# Side-chain replacements in a nanobody against ArfGAP with dual PH domains 2

The surface covered by the starting nanobody combined a loop bearing exposed hydrophobic side chains with parts of nearby helices and a strand, and it carried charges of both signs. It belonged to a segment of primate ArfGAP with dual PH domains 2. Every structure here was predicted, and each statement about binding was computed from those structures, not measured.

Target sequence: MGDRERNKKRLLELLQAAGTGNAHCADCGAADPDWASYKLGIFICLNCSGVHRNFPDISKVKSVRLDFWDDSIVEGLKGTMDSS

Starting nanobody: EVQLVESGGGTVQPGGSLRLSCEVSGTISSIDGAGWDRQAPGKQRELVATINLEGEPDYADSVKGRFAISRDKDKNTVYLEMNNLKPEDTAVYYCDVVVQLRGTTTYPHSWGQGTQVTVSS

A model of the two together, with the target as the first chain:
């Protein structure tokens, strides 16, 4: 299993982790977010990801569904979530 | 409402080539992102190729250098060129997109039916 396939599995585990609040968009509360701001350390829904793309100095977004995730990006996302 | 229709699959020998197409229907203003997933029998669906808003492609390691994703800005169509095909590429291939529809970013209503690619001698 390649690094990117393992990293997709790691992201799904973060989304599903009990007690984290990650099952809902951090901005609007919508269920089952499938985007992340890896700079802000949050999971967000598709609509909120569109808003984030207008503010690239504050937020950098990737799709759990439509992007590949390298180790450094996943580790950065998780590290930011842990220190928040 | 946004719909997807995949086509271009077929049966080829190892080393062969195929070009898949994905037609995106609906009144969309742009394709913001696109990708191709595949699912082989008994396996989970996996992402094999993506193209982002800036037009930058990315690929799974297993297909890099052999597959090329593209989109036609005038025809609301996404393509996957597959070269040097191998038996492990045998799967149903599904298109996915993120589009702008009247100022709103949205997914298609549902996945398409996919298109079968079979690589066998």
């Amino acid at each position: 299993m390649g690094d990117r396939e393992r990293n997709k599995k790691r992201l799904l585990e973060l989304l599903q982790a009990a007690g984290t609040g990650n099952a809902h968009c951090a901005d609007c509360g919508a269920a089952d977010p499938d985007w992340a701001s890896y700079k802000l350390g949050i999971f967000i829904c598709l609509n909120c990801s569109g808003v984030h793309r207008n503010f690239p100095d504050i937020s950098k977004v990737k799709s759990v569904r439509l992007d590949f995730w390298d180790d450094s990006i996943v580790e950065g996302l998780k590290g930011t979530m842990d220190s928040s | 409402e946004v719909q997807l229709v995949e086509s271009g699959g077929g049966t080829v020998q190892p080393g062969g080539s195929l070009r898949l197409s994905c037609e995106v229907s609906g009144t969309i203003s742009s394709i913001d992102g696109a990708g191709w997933d595949r699912q082989a029998p008994g396996k989970q669906r996996e992402l094999v190729a993506t193209i982002n808003l800036e037009g930058e492609p990315d690929y799974a390691d297993s297909v890099k250098g052999r597959f090329a994703i593209s989109r036609d800005k005038d025809k609301n169509t996404v393509y996957l060129e597959m070269n040097n095909l191998k038996p492990e590429d045998t799967a149903v291939y599904y298109c996915d997109v993120v589009v702008q529809l009247r100022g709103t970013t949205t997914y298609p209503h549902s996945w398409g039916q996919g298109t079968q690619v079979t690589v066998s001698s």

Numbering runs sequentially along each chain and follows no antibody scheme. At the start, the binder's framework and CDR2 lay against the target loop at Leu66, Asp67 and Phe68, and CDR2 also reached target Arg4. CDR3 met target Asp34, Trp35, Leu46, Arg65 and Leu66. Each design made two replacements in the binder and was compared with the running best, initially the starting nanobody.

Design 1. Y59A and Y107V removed two tyrosines. Tyr59 in CDR2 had made a backbone hydrogen bond to target Arg4, while Tyr107 in CDR3 had hydrogen-bonded to target Asp34 and Trp35 and packed against Asp34, Leu46 and Arg65. The design was predicted to bind more weakly. Ala59 kept the backbone bond, but Val107 reached only Leu46. Losing the tyrosine's reach and hydroxyl probably outweighed new contacts made by binder Thr50 and Leu53.

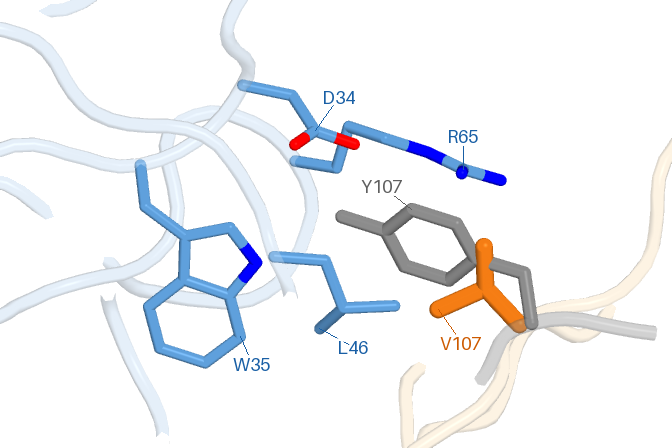
Y107V beside target Asp34, Trp35, Leu46 and Arg65, with the old side chain gray, the new one orange and target residues blue. Here and below, any dashes link polar atoms that lie close in one sampled model; the text follows the consensus of the predictions, so the two can differ.

Design 2. T50Y and D58E both fell in CDR2. Thr50 had rested on target Leu66 and Phe68, and Asp58 had formed a salt bridge with target Arg4 while touching Phe68. Predicted binding was far weaker, and no reliable pose emerged. Glutamate preserved the charge, so its extra length or the bulk of Tyr50 may have been responsible.

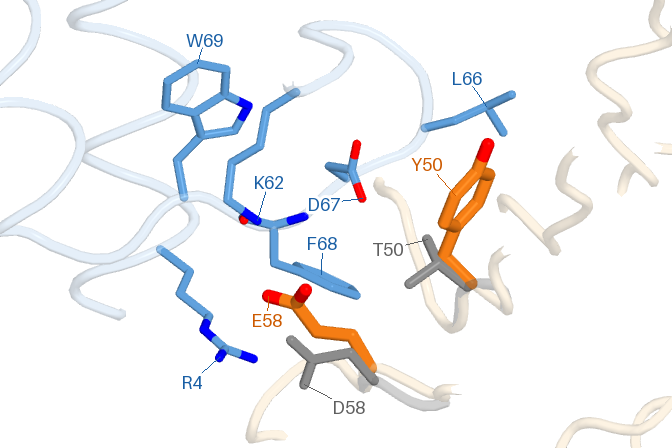
D58E and T50Y laid onto the earlier pose, near target Arg4, Leu66 and Phe68.

Design 3. D32Y changed a CDR1 residue without a steady target contact, and D58M replaced the salt-bridge partner of target Arg4. This pair was expected to be a much weaker binder. The model could not place it with confidence. Methionine cannot pair with arginine's charge, a plausible cause, though Tyr32 may have contributed.

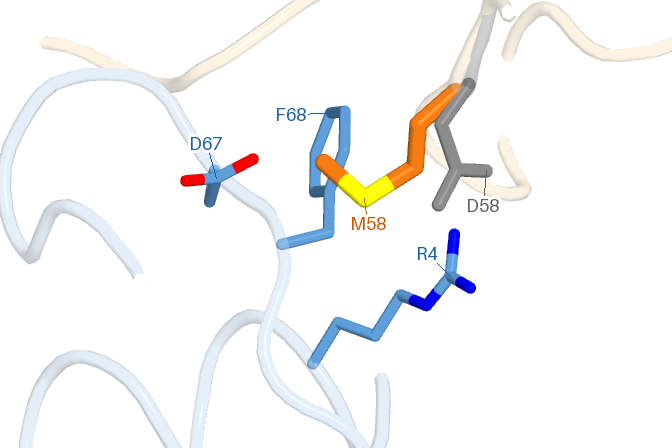
D58M laid onto the earlier pose, with target Arg4, Asp67 and Phe68.

Design 4. D58H and Y59F altered the adjacent residues that held target Arg4 by charge and by backbone, respectively. The nanobody was predicted to bind far more weakly, with its position left uncertain. Phenylalanine still offered the same backbone, so suspicion fell mainly on histidine, which lacks the negative charge.

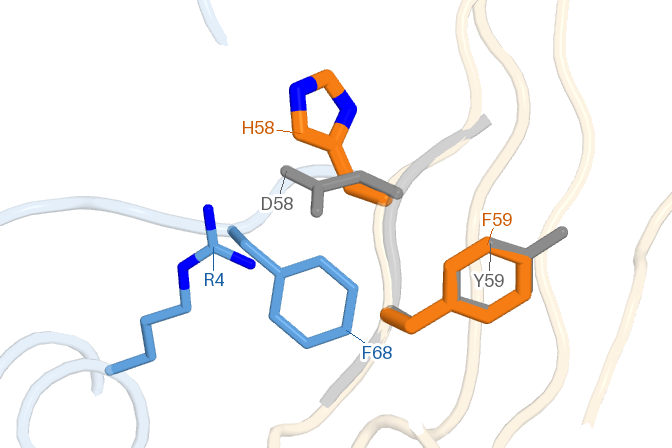
D58H and Y59F laid onto the earlier pose, beside target Arg4 and Phe68.

Design 5. G35V added a side chain in CDR1 where glycine had only grazed target Leu66, and Y59E changed the residue bonded through its backbone to target Arg4. A weaker binder was expected. Val35 packed on Leu66 and binder Leu53 reached target Trp35, but Glu59 lost the backbone bond. Binder Asp96 also left Leu66, and binder Leu47 left target Asp67, suggesting that the added bulk displaced existing contacts.

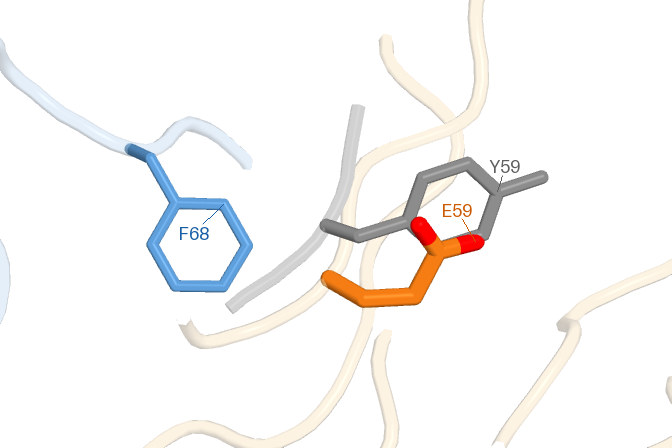
Y59E next to target Phe68.

Design 6. A34V enlarged a CDR1 residue at the fringe of target Leu66, while Y107R replaced the tyrosine bonded to target Asp34 and Trp35. The result was predicted to bind much more weakly and had no dependable pose. Arginine might have paired with Asp34, but it would also have brought positive charge near target Arg65. Crowding by Val34 was another possibility.

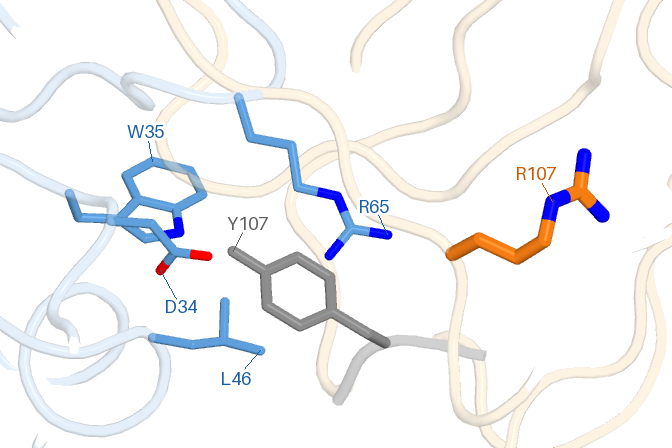
Y107R laid onto the earlier pose, among target Asp34, Trp35, Leu46 and Arg65.

Design 7. A34L lengthened the alanine that skimmed target Leu66, and Y107F removed only the hydroxyl from the tyrosine facing target Asp34 and Trp35. Computed binding weakened sharply, and the complex could not be modelled confidently. Design 1 had retained a pose without that hydroxyl, which hinted that binder position 34 had little room for a larger residue.

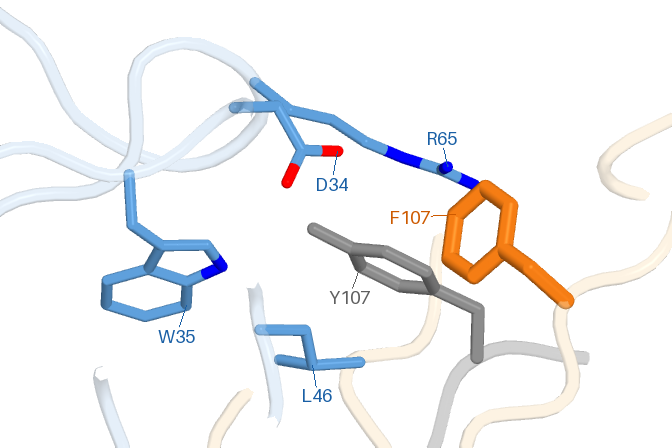
Y107F laid onto the earlier pose, with target Asp34, Trp35, Leu46 and Arg65.

Design 8. D96S and T104D moved a negative charge along CDR3. Asp96 had formed a salt bridge with target Arg65 and packed on Leu66, whereas Thr104 had scarcely met target Asn47. The design was expected to be a far weaker binder. No trustworthy arrangement was found. Serine probably left Arg65 without a partner, although the new Asp104 was not tested alone.

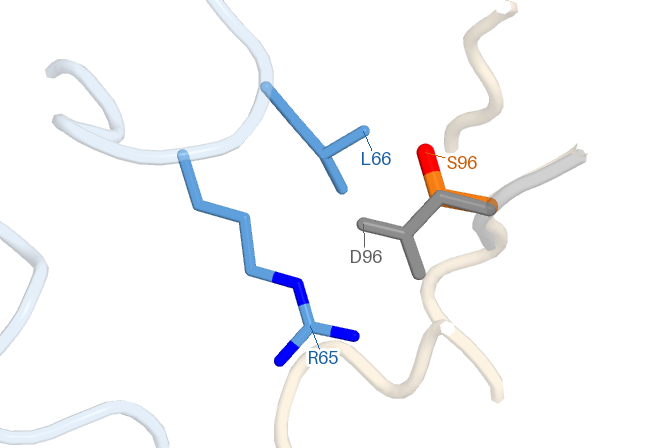
D96S laid onto the earlier pose, beside target Arg65 and Leu66.

Design 9. G35F put a ring where glycine had brushed target Leu66, and Y107I replaced the ring spanning target Asp34, Leu46 and Arg65. This nanobody was predicted to bind far more weakly, without a convincing pose. Valine at either position had still allowed one, so Phe35 may have been too large, compounding the loss of the tyrosine's hydrogen bonds.

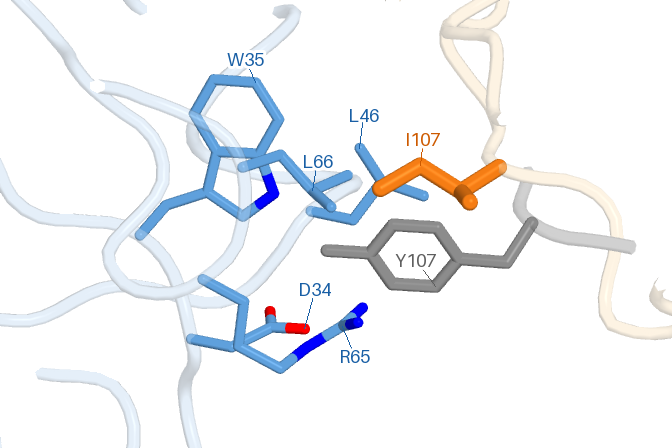
Y107I near target Asp34, Trp35, Leu46, Arg65 and Leu66.

Design 10. D32W enlarged a residue with no persistent contact, and D96E lengthened the acid paired with target Arg65. Weaker binding was predicted. Trp32 found target Leu46 and Gly50, but Glu96 kept only the packing on Leu66, and binder Tyr107 lost its hydrogen bond to target Trp35. The salt bridge seemed to depend on side-chain length as well as charge.

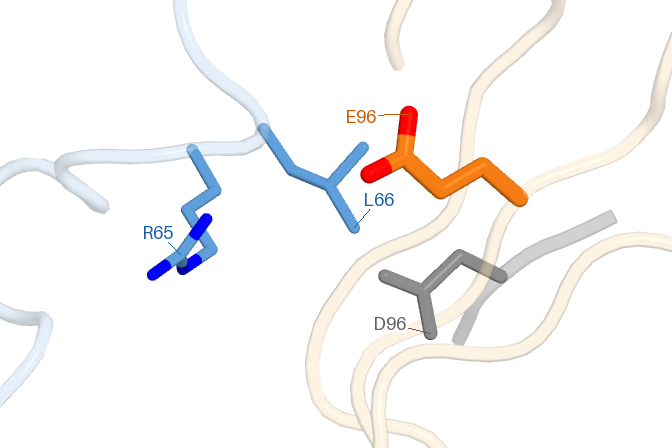
D96E with target Arg65 and Leu66.

Design 11. D58L and Y59F revisited the two residues that gripped target Arg4. The pair was expected to make a much weaker binder, and its placement was unresolved. Leucine approximates aspartate's shape without its charge, so the result again pointed toward the salt bridge. Phe59, shared with design 4, could not be excluded.

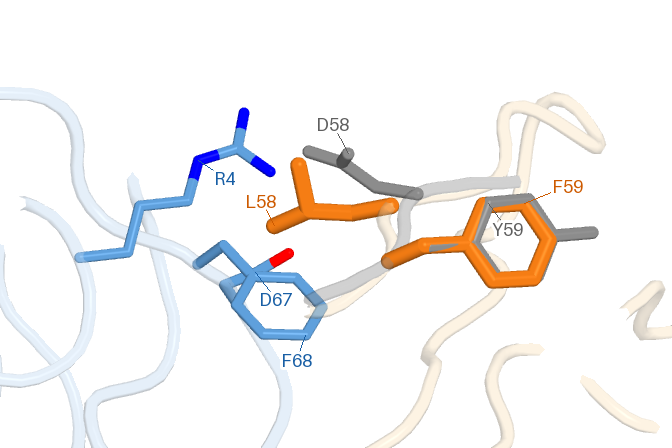
D58L and Y59F laid onto the earlier pose, near target Arg4, Asp67 and Phe68.

Design 12. Y59L changed the residue whose backbone bonded to target Arg4, and D96E again extended the partner of target Arg65. The design was predicted to bind more weakly. Leu59 kept its bond, but Glu96 again made no salt bridge and the pose shifted. Binder Thr105 left target Leu46, while binder Tyr107 lost its hydrogen bond to target Asp34 and its packing on Arg65. Asp96 may have helped hold CDR3 in position.

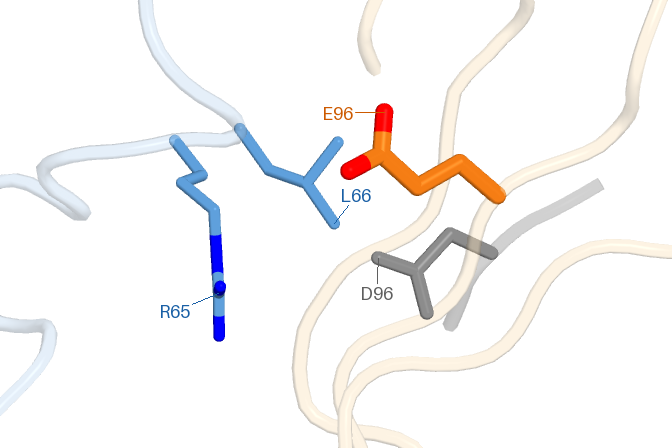
D96E beside target Arg65 and Leu66.

Design 13. D32W, at a site lacking steady contact, was paired with T106V, at a CDR3 residue that just reached target Leu46. The expectation was a weaker binder. Trp32 lay against target Gly50, Val106 remained peripheral, and binder Thr50 lost contact with target Leu66. The large ring may have disturbed the fit more than it added to it.

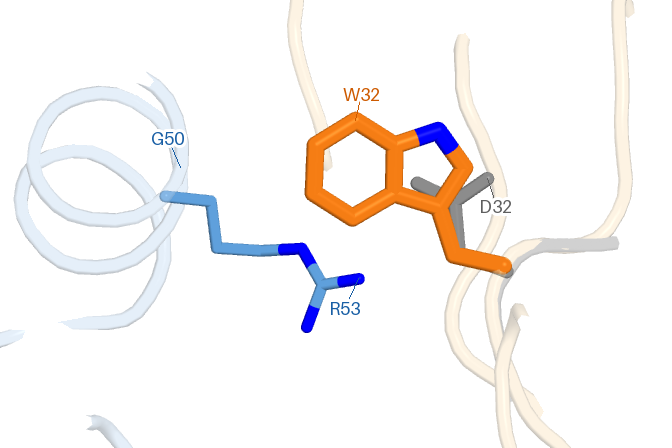
D32W near target Gly50 and Arg53.

Design 14. T105L and T106M replaced two CDR3 threonines, the first packed on target Leu46 and the second only grazing it. This design was predicted to bind more tightly and became the running best. Leu105 packed on Leu46, plausibly a better hydrophobic match, while Met106 stayed marginal. In CDR2, Leu53 gained contacts with target Trp35 and Arg53, and Glu54 formed a salt bridge with that arginine. The two replacements' shares could not be separated, and both were carried forward.

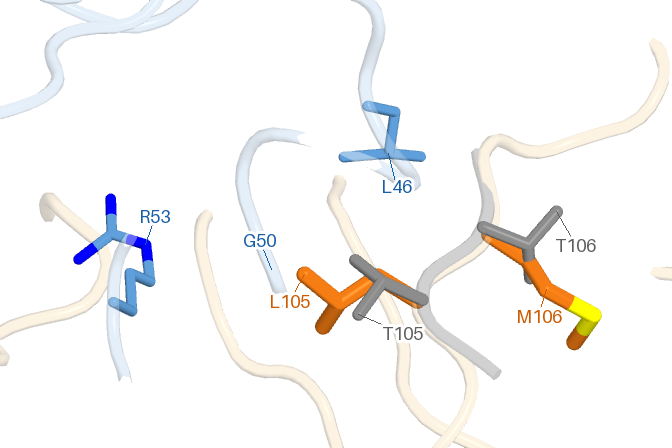
T105L and T106M with target Leu46, Gly50 and Arg53.

Design 15. G35L filled out the glycine bordering target Leu66, and Y59T changed the residue backbone-bonded to target Arg4. Against the new running best, it was expected to be a weaker binder. Thr59 kept the bond, and Leu35 packed on target Arg65 and Leu66. As in design 5, however, binder Asp96 left Leu66 and binder Leu47 left target Asp67. A side chain at binder position 35 apparently competed for occupied space.

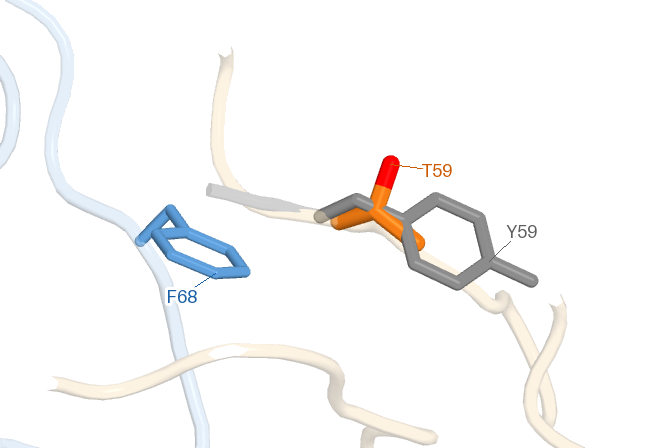
Y59T beside target Phe68.

Design 16. L53Y enlarged the binder leucine lying on target Trp35 and Arg53, while Y107L replaced the tyrosine bonded to target Asp34 and Trp35. Predicted binding was about the same, and the running best stood. Tyr53 additionally reached target Val61, binder Asp32 took over the Arg53 salt bridge from Glu54, and binder Leu47 left target Asp67. Leu107 packed on target Leu46 and Arg65 without hydrogen bonds. A gain at one site may have offset a loss at the other.

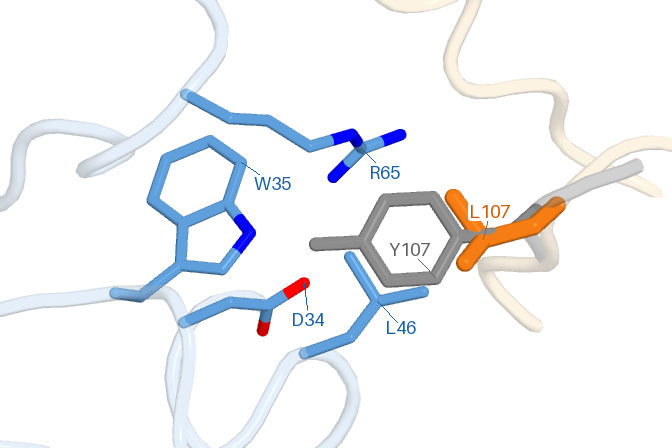
Y107L among target Asp34, Trp35, Leu46 and Arg65.

Design 17. L53K placed a charge where binder Leu53 had touched target Trp35 and Arg53, and L105T restored threonine against target Leu46. The nanobody was predicted to bind far more weakly and could not be positioned reliably. Thr105 had supported a pose in the starting design, so repulsion between the lysine and target Arg53 was the likelier cause.

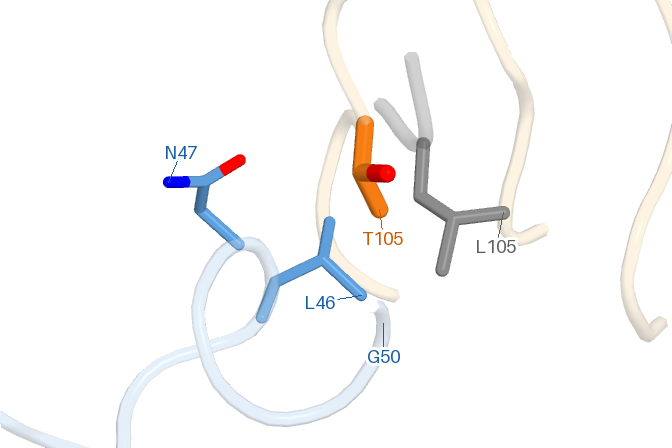
L105T laid onto the earlier pose, near target Leu46, Asn47 and Gly50.

Design 18. L53Y again changed the leucine on target Trp35 and Arg53, this time with Y59G at the residue backbone-bonded to target Arg4. A stronger binder was expected, and both replacements entered the running best. Tyr53 spanned target Trp35, Arg53 and Val61, and Gly59 kept the backbone bond. As in design 16, binder Asp32 displaced Glu54 as the partner of Arg53, and binder Leu47 left target Asp67. The broader ring probably helped now that Tyr107 was retained, though Gly59 may also have mattered.

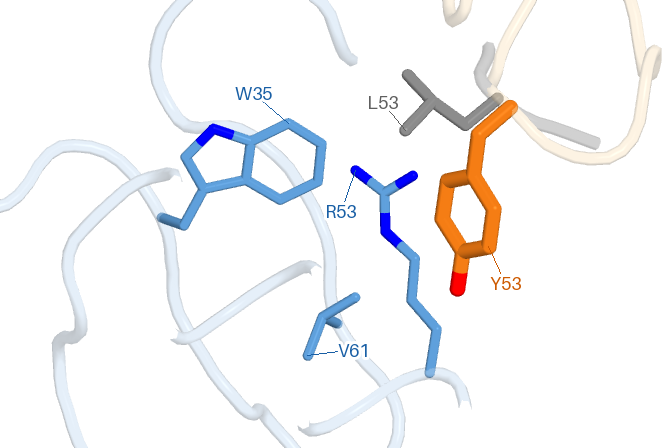
L53Y with target Trp35, Arg53 and Val61.

Design 19. D58K reversed the charge facing target Arg4, and Y107K replaced the tyrosine hydrogen-bonded to target Asp34 and Trp35. The design was predicted to bind much more weakly. Lys58 still touched target Phe68 but lost the salt bridge and approached the like charge of target Lys62. Lys107 paired with Asp34 and packed on Leu46, apparently too little to offset that repulsion and the lost contacts.

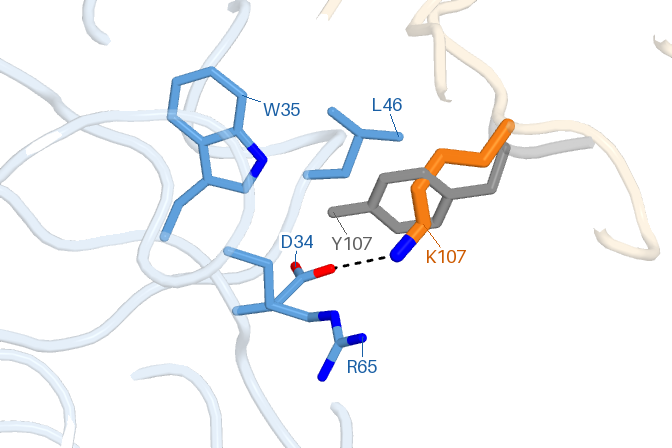
Y107K beside target Asp34, Trp35, Leu46 and Arg65.

The best overall was design 18, carrying L53Y, Y59G, T105L and T106M. It had a confidently modelled interface and was predicted to bind far more tightly than the starting nanobody.

Final sequence: EVQLVESGGGTVQPGGSLRLSCEVSGTISSIDGAGWDRQAPGKQRELVATINYEGEPDGADSVKGRFAISRDKDKNTVYLEMNNLKPEDTAVYYCDVVVQLRGTLMYPHSWGQGTQVTVSS

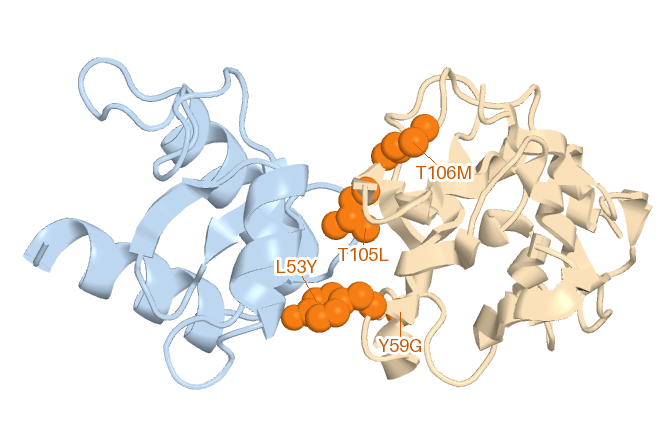
The final complex, with the target pale blue, the binder pale orange and the side chains that differ from the start as orange spheres.

Although every replacement was tested in a pair, the predictions favored a consistent pattern. Three target arginines were met by binder aspartates: Arg4 by Asp58, Arg65 by Asp96 and Arg53 by Asp32. Every design that changed one of these was predicted to bind more weakly, even with glutamate at 58 or 96.

Between these charges, the models favored close packing. Binder Leu47, Thr50 and Ala60 covered target Phe68, Thr50 and Val98 met target Leu66, and Val98 and Leu105 met target Leu46. Tyrosine suited binder position 53, spanning target Trp35, Arg53 and Val61. It also suited position 107, where it combined packing with hydrogen bonds to target Asp34 and Trp35. Position 59 contacted the target through its backbone, and glycine sufficed there. The predictions argued against enlarging binder Ala34 or Gly35, putting large aromatic rings at 32 or 50, and introducing positive charge at 53, 58 or 107.